Side-chain substitutions in a minibinder designed against NuoE

The target is NuoE, a subunit of the respiratory enzyme NADH-quinone oxidoreductase.

Target sequence: MKKAPGKKANPDLGKINQVLAKYKGNKGALIPVLQEVQVALGFLSQDSLRAISDGLAIPLSQIYGVATFYTQFRLKPIGKHLVRVCHGTACHVGGAEKISVAIEAGLSVKDGETTADGKFTVESVACLGCCSLAPVMMVDNDTFGRLTPESAIKGVKEY

Starting minibinder, 84 residues: SKQARLAELAKELIEGVENMIEMHEKLGADVDREVKPRIRKAKEYLQIIKEQPEYSDQTLKDLLDIYNKLFKDRKKLLAEKEAQ

Co-folded model of the target and the binder:
Amino acid sequence: MKKAPGKKANPDLGKINQVLAKYKGNKGALIPVLQEVQVALGFLSQDSLRAISDGLAIPLSQIYGVATFYTQFRLKPIGKHLVRVCHGTACHVGGAEKISVAIEAGLSVKDGETTADGKFTVESVACLGCCSLAPVMMVDNDTFGRLTPESAIKGVKEY
Amino acid sequence: SKQARLAELAKELIEGVENMIEMHEKLGADVDREVKPRIRKAKEYLQIIKEQPEYSDQTLKDLLDIYNKLFKDRKKLLAEKEAQ
């Protein structure tokens, strides 16, 4: 079978097929499959959604309807680094809004978006599980706690 | 219509929650004691929601929150099982 030139679908397709196999024959697989593919690949590319459509026998238009409605699904590539600012109760009391404002100003980006240079995607999350460190953010898998606006920006700029 | 779209979206998410509950129940005695009450609450909420004649954006948000909690629970349990 002839593959399209210049396309880098083969490694991603293997991961998508592994996810699809977990839910083979299961009712209600769409949401779990979208979630697991996004965890594995970072976002839901058009090629990923086509593979899911074929694998689950669900029309692509229906999949897009689901993926665009639930805001947790990313249809665009994330930046090189993912900055997640915690807005859980402990972090809210500790000033998480000021942390988010500082990150948005310092990186010239809005919450939920990616910087123009493609380096950072910034998002707010309800809880990172680090309440004793509030206010908290993560950059990729690195945790930054007891943040001030200044230390938050300094931490992000280390990347 | 908006209600027809919300009903279709709710159906997919309801089935996703049911799928996640079934997958937890297949783990049997390995299900964490903290997870069992969340499964029970999820089943109770599904029963209530399925009886509603219409869905709202808030209904779908609440369902998604339930789904996400069960998804995280299962991912954690599977990771612990593989570490053994």

The site on NuoE combines hydrophobic residues (Leu30, Ile31, Pro32, Val66, Phe69 and Tyr70) with polar ones (Lys27, Gln35, Glu36, Gln62 and Gln72), and the binder meets it with helices 1 and 3. All structures and effects on binding described here are computed, and none has been measured. Each design is compared with the parent sequence, the best so far, and its substitutions are kept only if it improves on that parent.

1. N68S shortens binder Asn68, a helix 3 residue that hydrogen-bonds to target Gln72. The modelled interaction becomes much weaker. No reliable bound arrangement emerges, possibly because serine is too short to reach the target from this position.

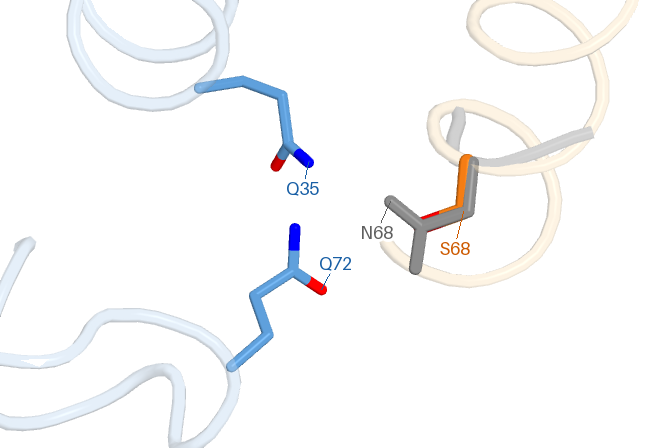
N68S overlaid on the parent's pose near Gln35 and Gln72, with the old side chain in gray, the new one in orange and target residues in blue. These views use one predicted model apiece and draw its polar contacts as dashes; some don't hold up in repeat predictions, and the text doesn't count them.

2. In helix 1, E12R replaces a glutamate that lies against target Leu30 and Val66 and hydrogen-bonds to Gln62. Predicted binding falls sharply, and the binder cannot be placed with confidence. A longer, positively charged side chain may be poorly suited to a position near target Lys27.

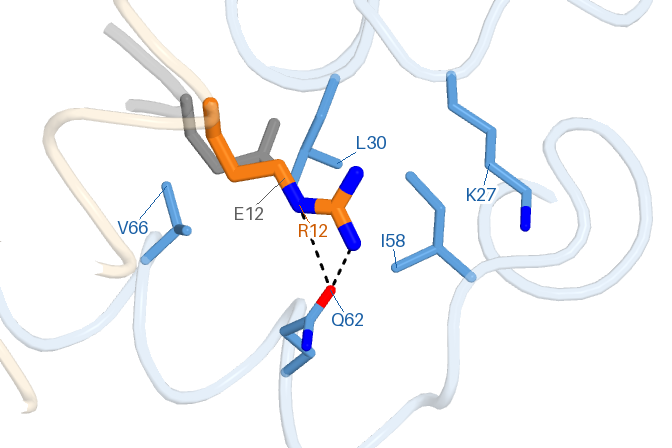
E12R with target Lys27, Leu30, Ile58, Gln62 and Val66.

3. E15D/E18M/K75L alters both contacting helices. Binder Glu15 rests against target Lys27, binder Glu18 has no lasting contact, and binder Lys75 grazes target Val39. The result is a far weaker modelled interaction with no dependable pose. The shorter aspartate might reach the target's Lys27 loop less well, but the three effects cannot be separated.

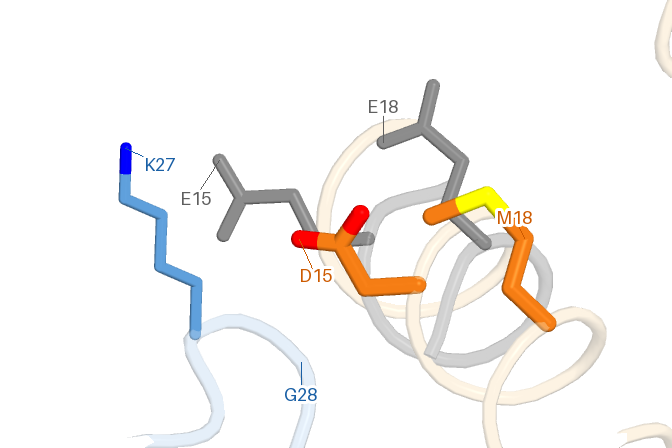
E15D and E18M with target Lys27 and Gly28.

4. L64F puts an aromatic ring in place of a helix 3 leucine that contacts target Tyr70 and Gln72. The modelled interaction gets stronger, and this design becomes the parent sequence. Phenylalanine keeps both contacts and adds target Ile31 and Phe73, probably filling a hydrophobic recess more completely. Elsewhere, binder Lys61 comes to rest on target Phe69, while binder Asn68 loses its hydrogen bond to target Gln72.

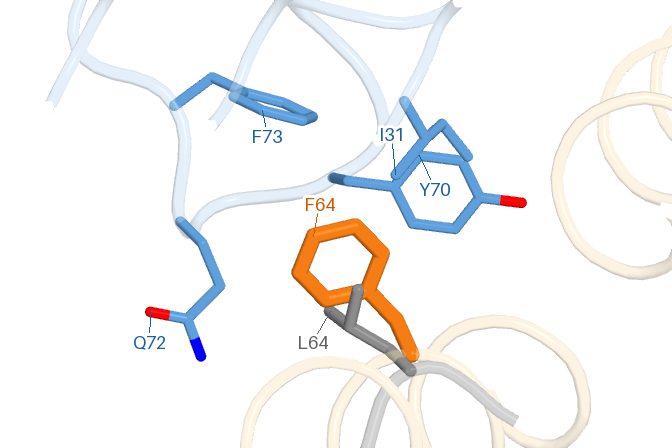
L64F among target Ile31, Tyr70, Gln72 and Phe73.

5. N19A/L60I/K75E replaces an asparagine hydrogen-bonded to the backbone of target Lys27, a leucine lying on target Phe69, and the lysine that skims target Val39. The design is predicted to bind much more weakly, and its placement is uncertain. The lost amide, the β-branched isoleucine or the reversed charge could each contribute.

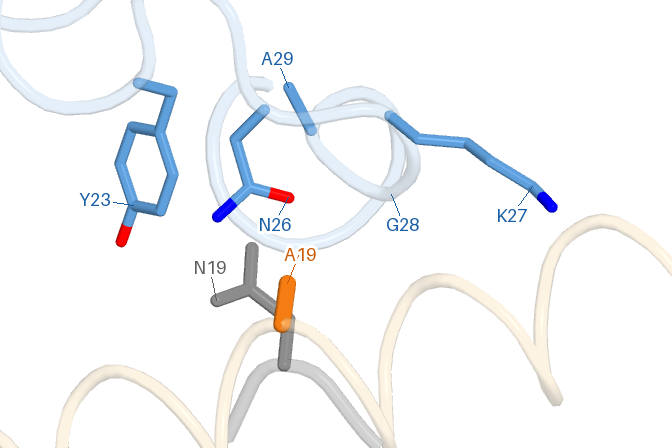
N19A beside target Tyr23 and the stretch from Asn26 to Ala29.

6. N19S changes only the helix 1 asparagine that bonds to the backbone of target Lys27. The modelled interaction is essentially unchanged. Serine makes just glancing contact with target Asn26, Lys27 and Gly28, which suggests that the hydrogen bond is dispensable and that its loss alone does not explain design 5.

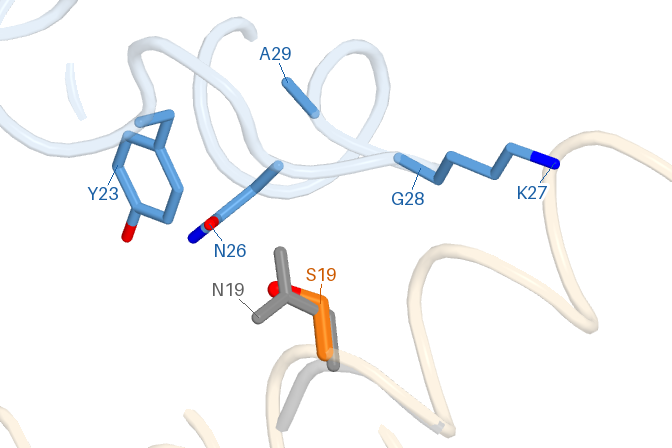
N19S with target Tyr23, Asn26, Lys27, Gly28 and Ala29.

7. L60Y introduces tyrosine where binder Leu60, in helix 3, sits against target Phe69. A large loss of predicted affinity follows. The tyrosine only brushes target Phe69 and Tyr70, and binder Leu6 also loses contact with target Phe69, although binder Asn68 regains its bond to target Gln72. The larger, more polar ring probably disturbs the close packing that leucine allows.

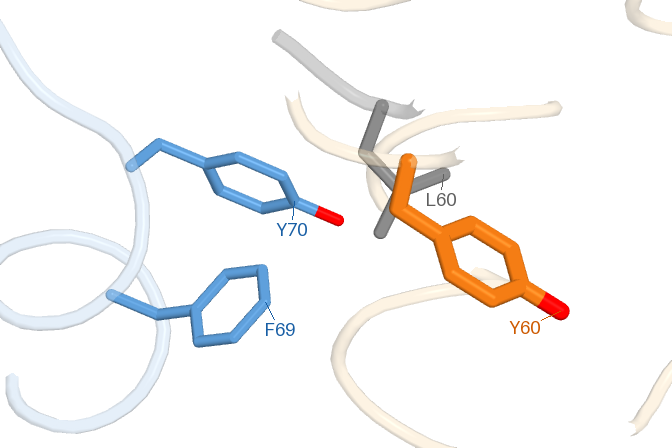
L60Y next to target Phe69 and Tyr70.

8. E8F/N19G/N68L replaces a glutamate with no persistent contact, the asparagine bonded to target Lys27, and binder Asn68, which in this parent hydrogen-bonds to target Gln35. Predicted binding stays about level, so the parent sequence is retained. The new phenylalanine lies on target Gln62 and Val66, the leucine meets target Gln72, and the glycine has no stable partner. Hydrogen bonds from binder Glu12 to target Gln62 and from binder Tyr67 to target Gln35 disappear, so added packing may be offsetting lost polar contacts.

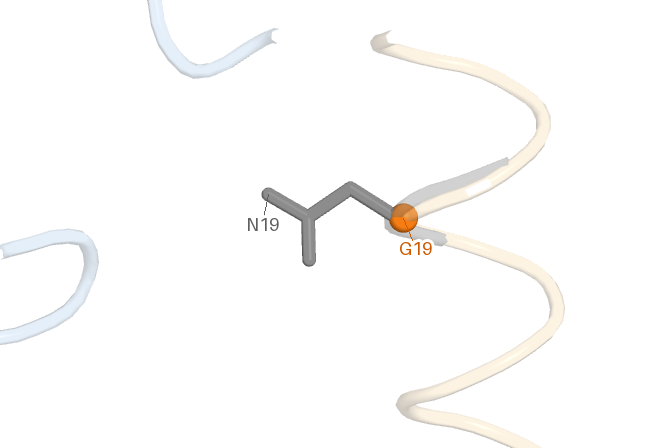
N19G with the parent binder overlaid on the new pose and no target residue near enough to draw.

9. R74K exchanges one basic residue for another at a helix 3 position with no consistent target contact. The modelled interaction holds steady, and the substitution is not kept. Lysine forms a hydrogen bond to target Tyr23 and a salt bridge with target Glu36. Binder Leu9 and Asn68 gain contacts with target Tyr70 and Gln72, respectively, while binder Phe64 loses target Ile31. The new polar pairs may do little more than repay the cost of shedding water.

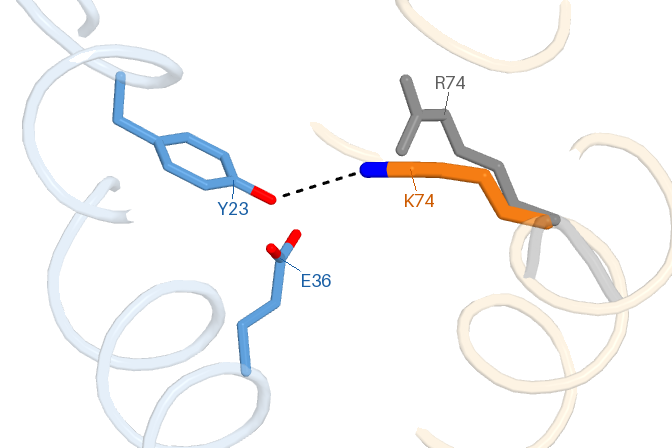
R74K with target Tyr23 and Glu36.

10. G16S/D57E/F71K acts on a helix 1 glycine that lightly touches target Gly28 and Pro32, an aspartate against target Phe69, and a phenylalanine covering target Gln35, Glu36 and Val39. Together the substitutions strengthen the modelled interaction, and all three pass into the parent sequence. Serine hydrogen-bonds to the backbone of target Gly28 and fits against that residue and Ile31. Glutamate keeps the contact with target Phe69, and lysine hydrogen-bonds to target Gln35. Binder Leu9 loses its backbone bond to target Tyr70, binder Leu13 leaves that same ring, and binder Asn19 loses its bond to target Lys27. Serine may fill a small gap and lysine may suit a polar patch, but neither is tested alone.

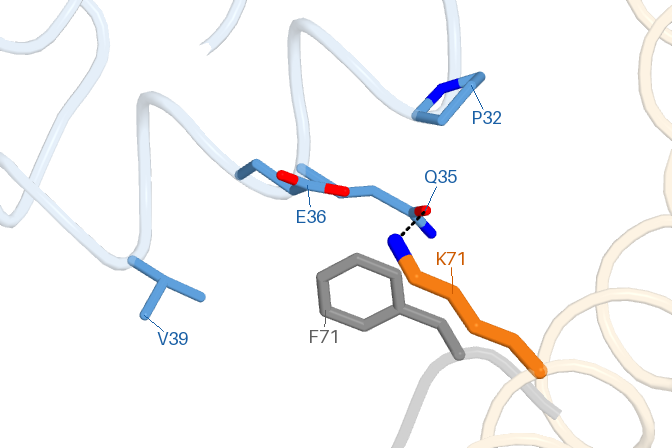
F71K facing target Pro32, Gln35, Glu36 and Val39.

11. L13F/S16A/E57Q enlarges a leucine touching target Ile31, removes the hydroxyl from the serine bonded to target Gly28, and neutralizes the glutamate beside target Phe69. The modelled interaction weakens greatly. Phenylalanine makes only marginal contact with target Ile31 and Tyr70, alanine touches target Gly28 without a hydrogen bond, and glutamine stays on target Phe69. Other helix 1 contacts rearrange, including loss of the bond between binder Glu12 and target Gln62. Crowding at position 13, the missing hydroxyl, or both may unsettle the helix.

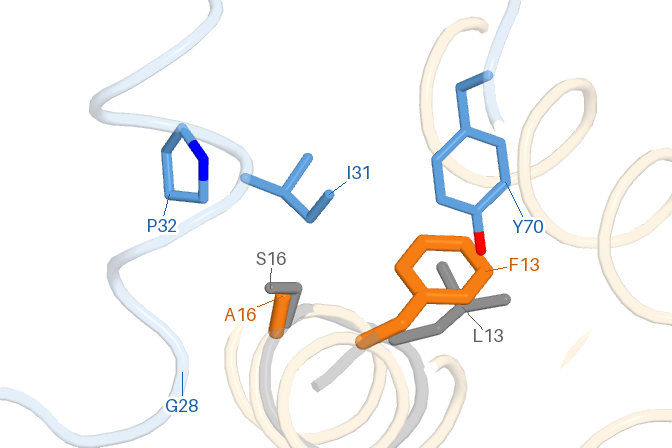
S16A and L13F with target Gly28, Ile31, Pro32 and Tyr70.

12. K61D reverses the charge of the helix 3 lysine that rests on target Phe69. Computed binding is far weaker. Aspartate scarcely reaches target Phe69 and Tyr70. The long aliphatic stem of lysine probably suits an aromatic surface, whereas aspartate brings a negative charge close and offers little to pack with.

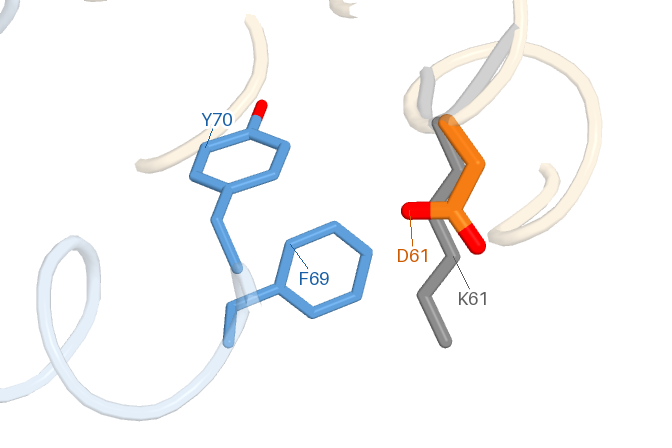
K61D beside target Phe69 and Tyr70.

13. E12Y/E15K/K61D combines that same substitution at target Phe69 with two in helix 1. Binder Glu12 contacts target Leu30 and bonds to Gln62, while binder Glu15 contacts target Lys27 and bonds to the Gly28 backbone. Predicted affinity drops steeply. Tyrosine keeps the bond to target Gln62 and spreads over Leu30, Ile31 and Ile58, the new lysine touches target Gly28, and aspartate contacts target Phe69. Binder Ser16 and Leu60 lose their packing with target Ile31 and Phe69, respectively. K61D alone could account for the decline, leaving the other two effects unresolved.

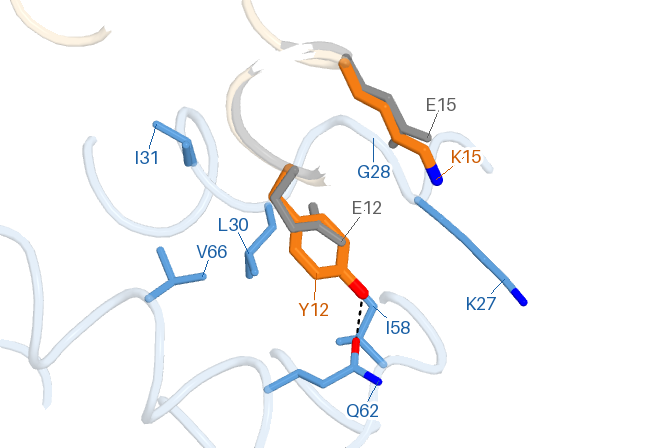
E12Y and E15K with target residues including Lys27, Gly28, Leu30, Ile58 and Gln62.

14. E12K/N19F/L60F replaces the glutamate at target Leu30 and Gln62, an asparagine that now only grazes target Lys27, and the leucine on target Phe69. The modelled interaction is much weaker, with no well-defined complex. A positive charge at position 12 and a ring at position 60 recall designs 2 and 7, and either could be responsible.

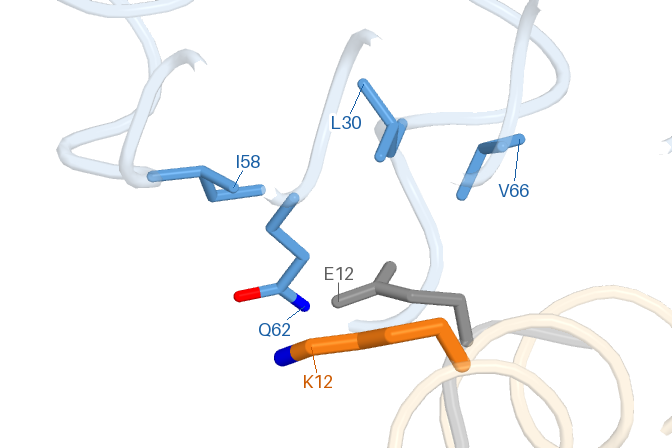
E12K overlaid on the parent's pose, with target Leu30, Ile58, Gln62 and Val66.

15. S16G/K71F/K76E restores two starting residues, replacing the serine bonded to target Gly28 and the lysine bonded to target Gln35. It also changes binder Lys76, which has no regular target contact. The modelled interaction gets weaker. Glycine again only skims target Gly28 and Pro32, phenylalanine returns to target Gln35, Glu36 and Val39, and glutamate finds no lasting partner. Binder Leu9 and Leu13 recover contact with target Tyr70. The result supports a contribution from binder Ser16, Lys71 or both, although the charge reversal at position 76 may also matter.

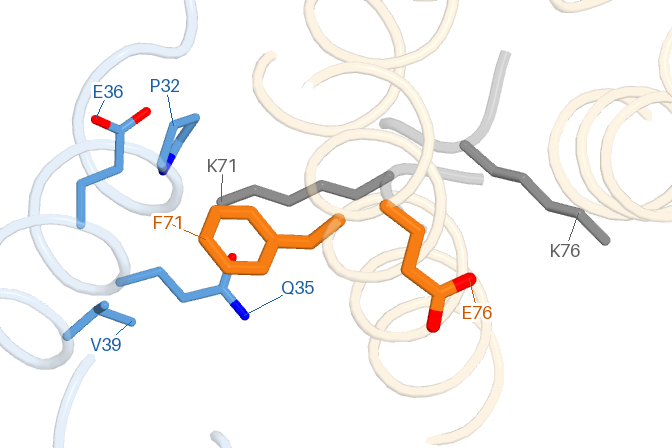
K71F and K76E with target Pro32, Gln35, Glu36 and Val39.

16. F64S removes the binder ring that sits against target Tyr70, Gln72 and Phe73. Predicted binding suffers heavily, and no trustworthy pose remains. A small polar residue probably leaves the recess empty, consistent with phenylalanine outperforming leucine here.

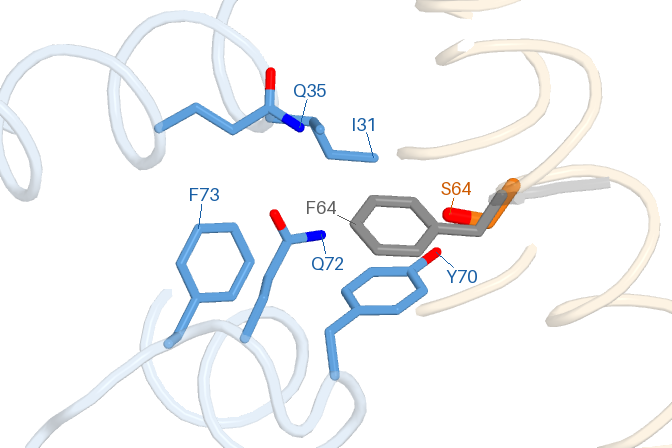
F64S among target Ile31, Gln35, Tyr70, Gln72 and Phe73.

17. E57D shortens the helix 3 glutamate that touches target Phe69. There is no appreciable change in the modelled interaction, and the parent sequence stands. Aspartate makes the same contact, so D57E probably contributes little to design 10.

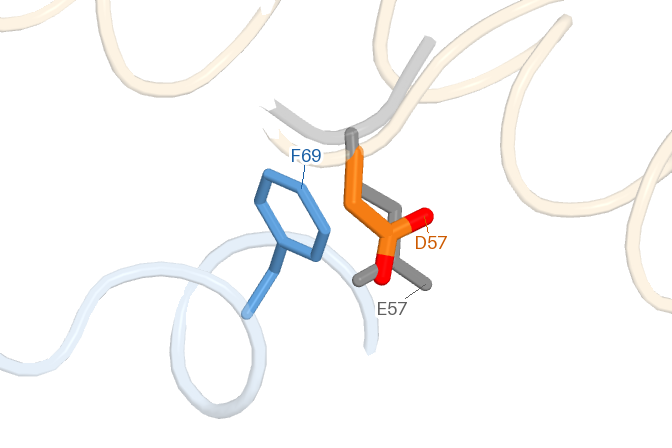
E57D next to target Phe69.

The best design overall is design 10, which carries G16S/D57E/L64F/F71K and is predicted to bind far more strongly than the starting sequence, with a confidently modelled interface.

Final sequence: SKQARLAELAKELIESVENMIEMHEKLGADVDREVKPRIRKAKEYLQIIKEQPEYSEQTLKDLFDIYNKLKKDRKKLLAEKEAQ

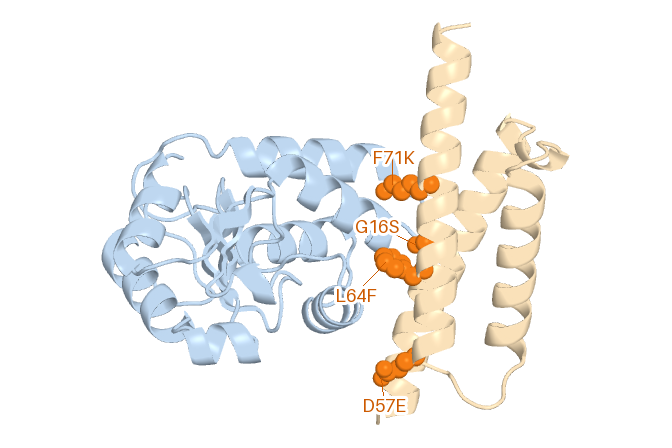
The final complex, with the target in pale blue, the binder in pale orange and the side chains that differ from the start as orange spheres.

The predictions favor a binder that packs closely around target Phe69, Tyr70 and Ile31. On binder helix 3, the clearest preferences are phenylalanine at position 64, leucine at 60 and the long side chain of lysine at 61, with Tyr67 and the helix 1 leucines at 6, 9 and 13 completing the hydrophobic face. They also favor glutamate at 12 and, less certainly, serine at 16 together with lysine at 71, which hydrogen-bond to target Gly28 and Gln35, respectively. Binder Glu15 contacts the same target loop as Ser16 but is never varied alone, and position 68 appears to need more reach than serine provides. Positions 19, 57 and 74 tolerate conservative changes. The substitutions to avoid, on these predictions, are a positive charge at 12, an aromatic ring at 60, aspartate at 61 and serine at 64 or 68.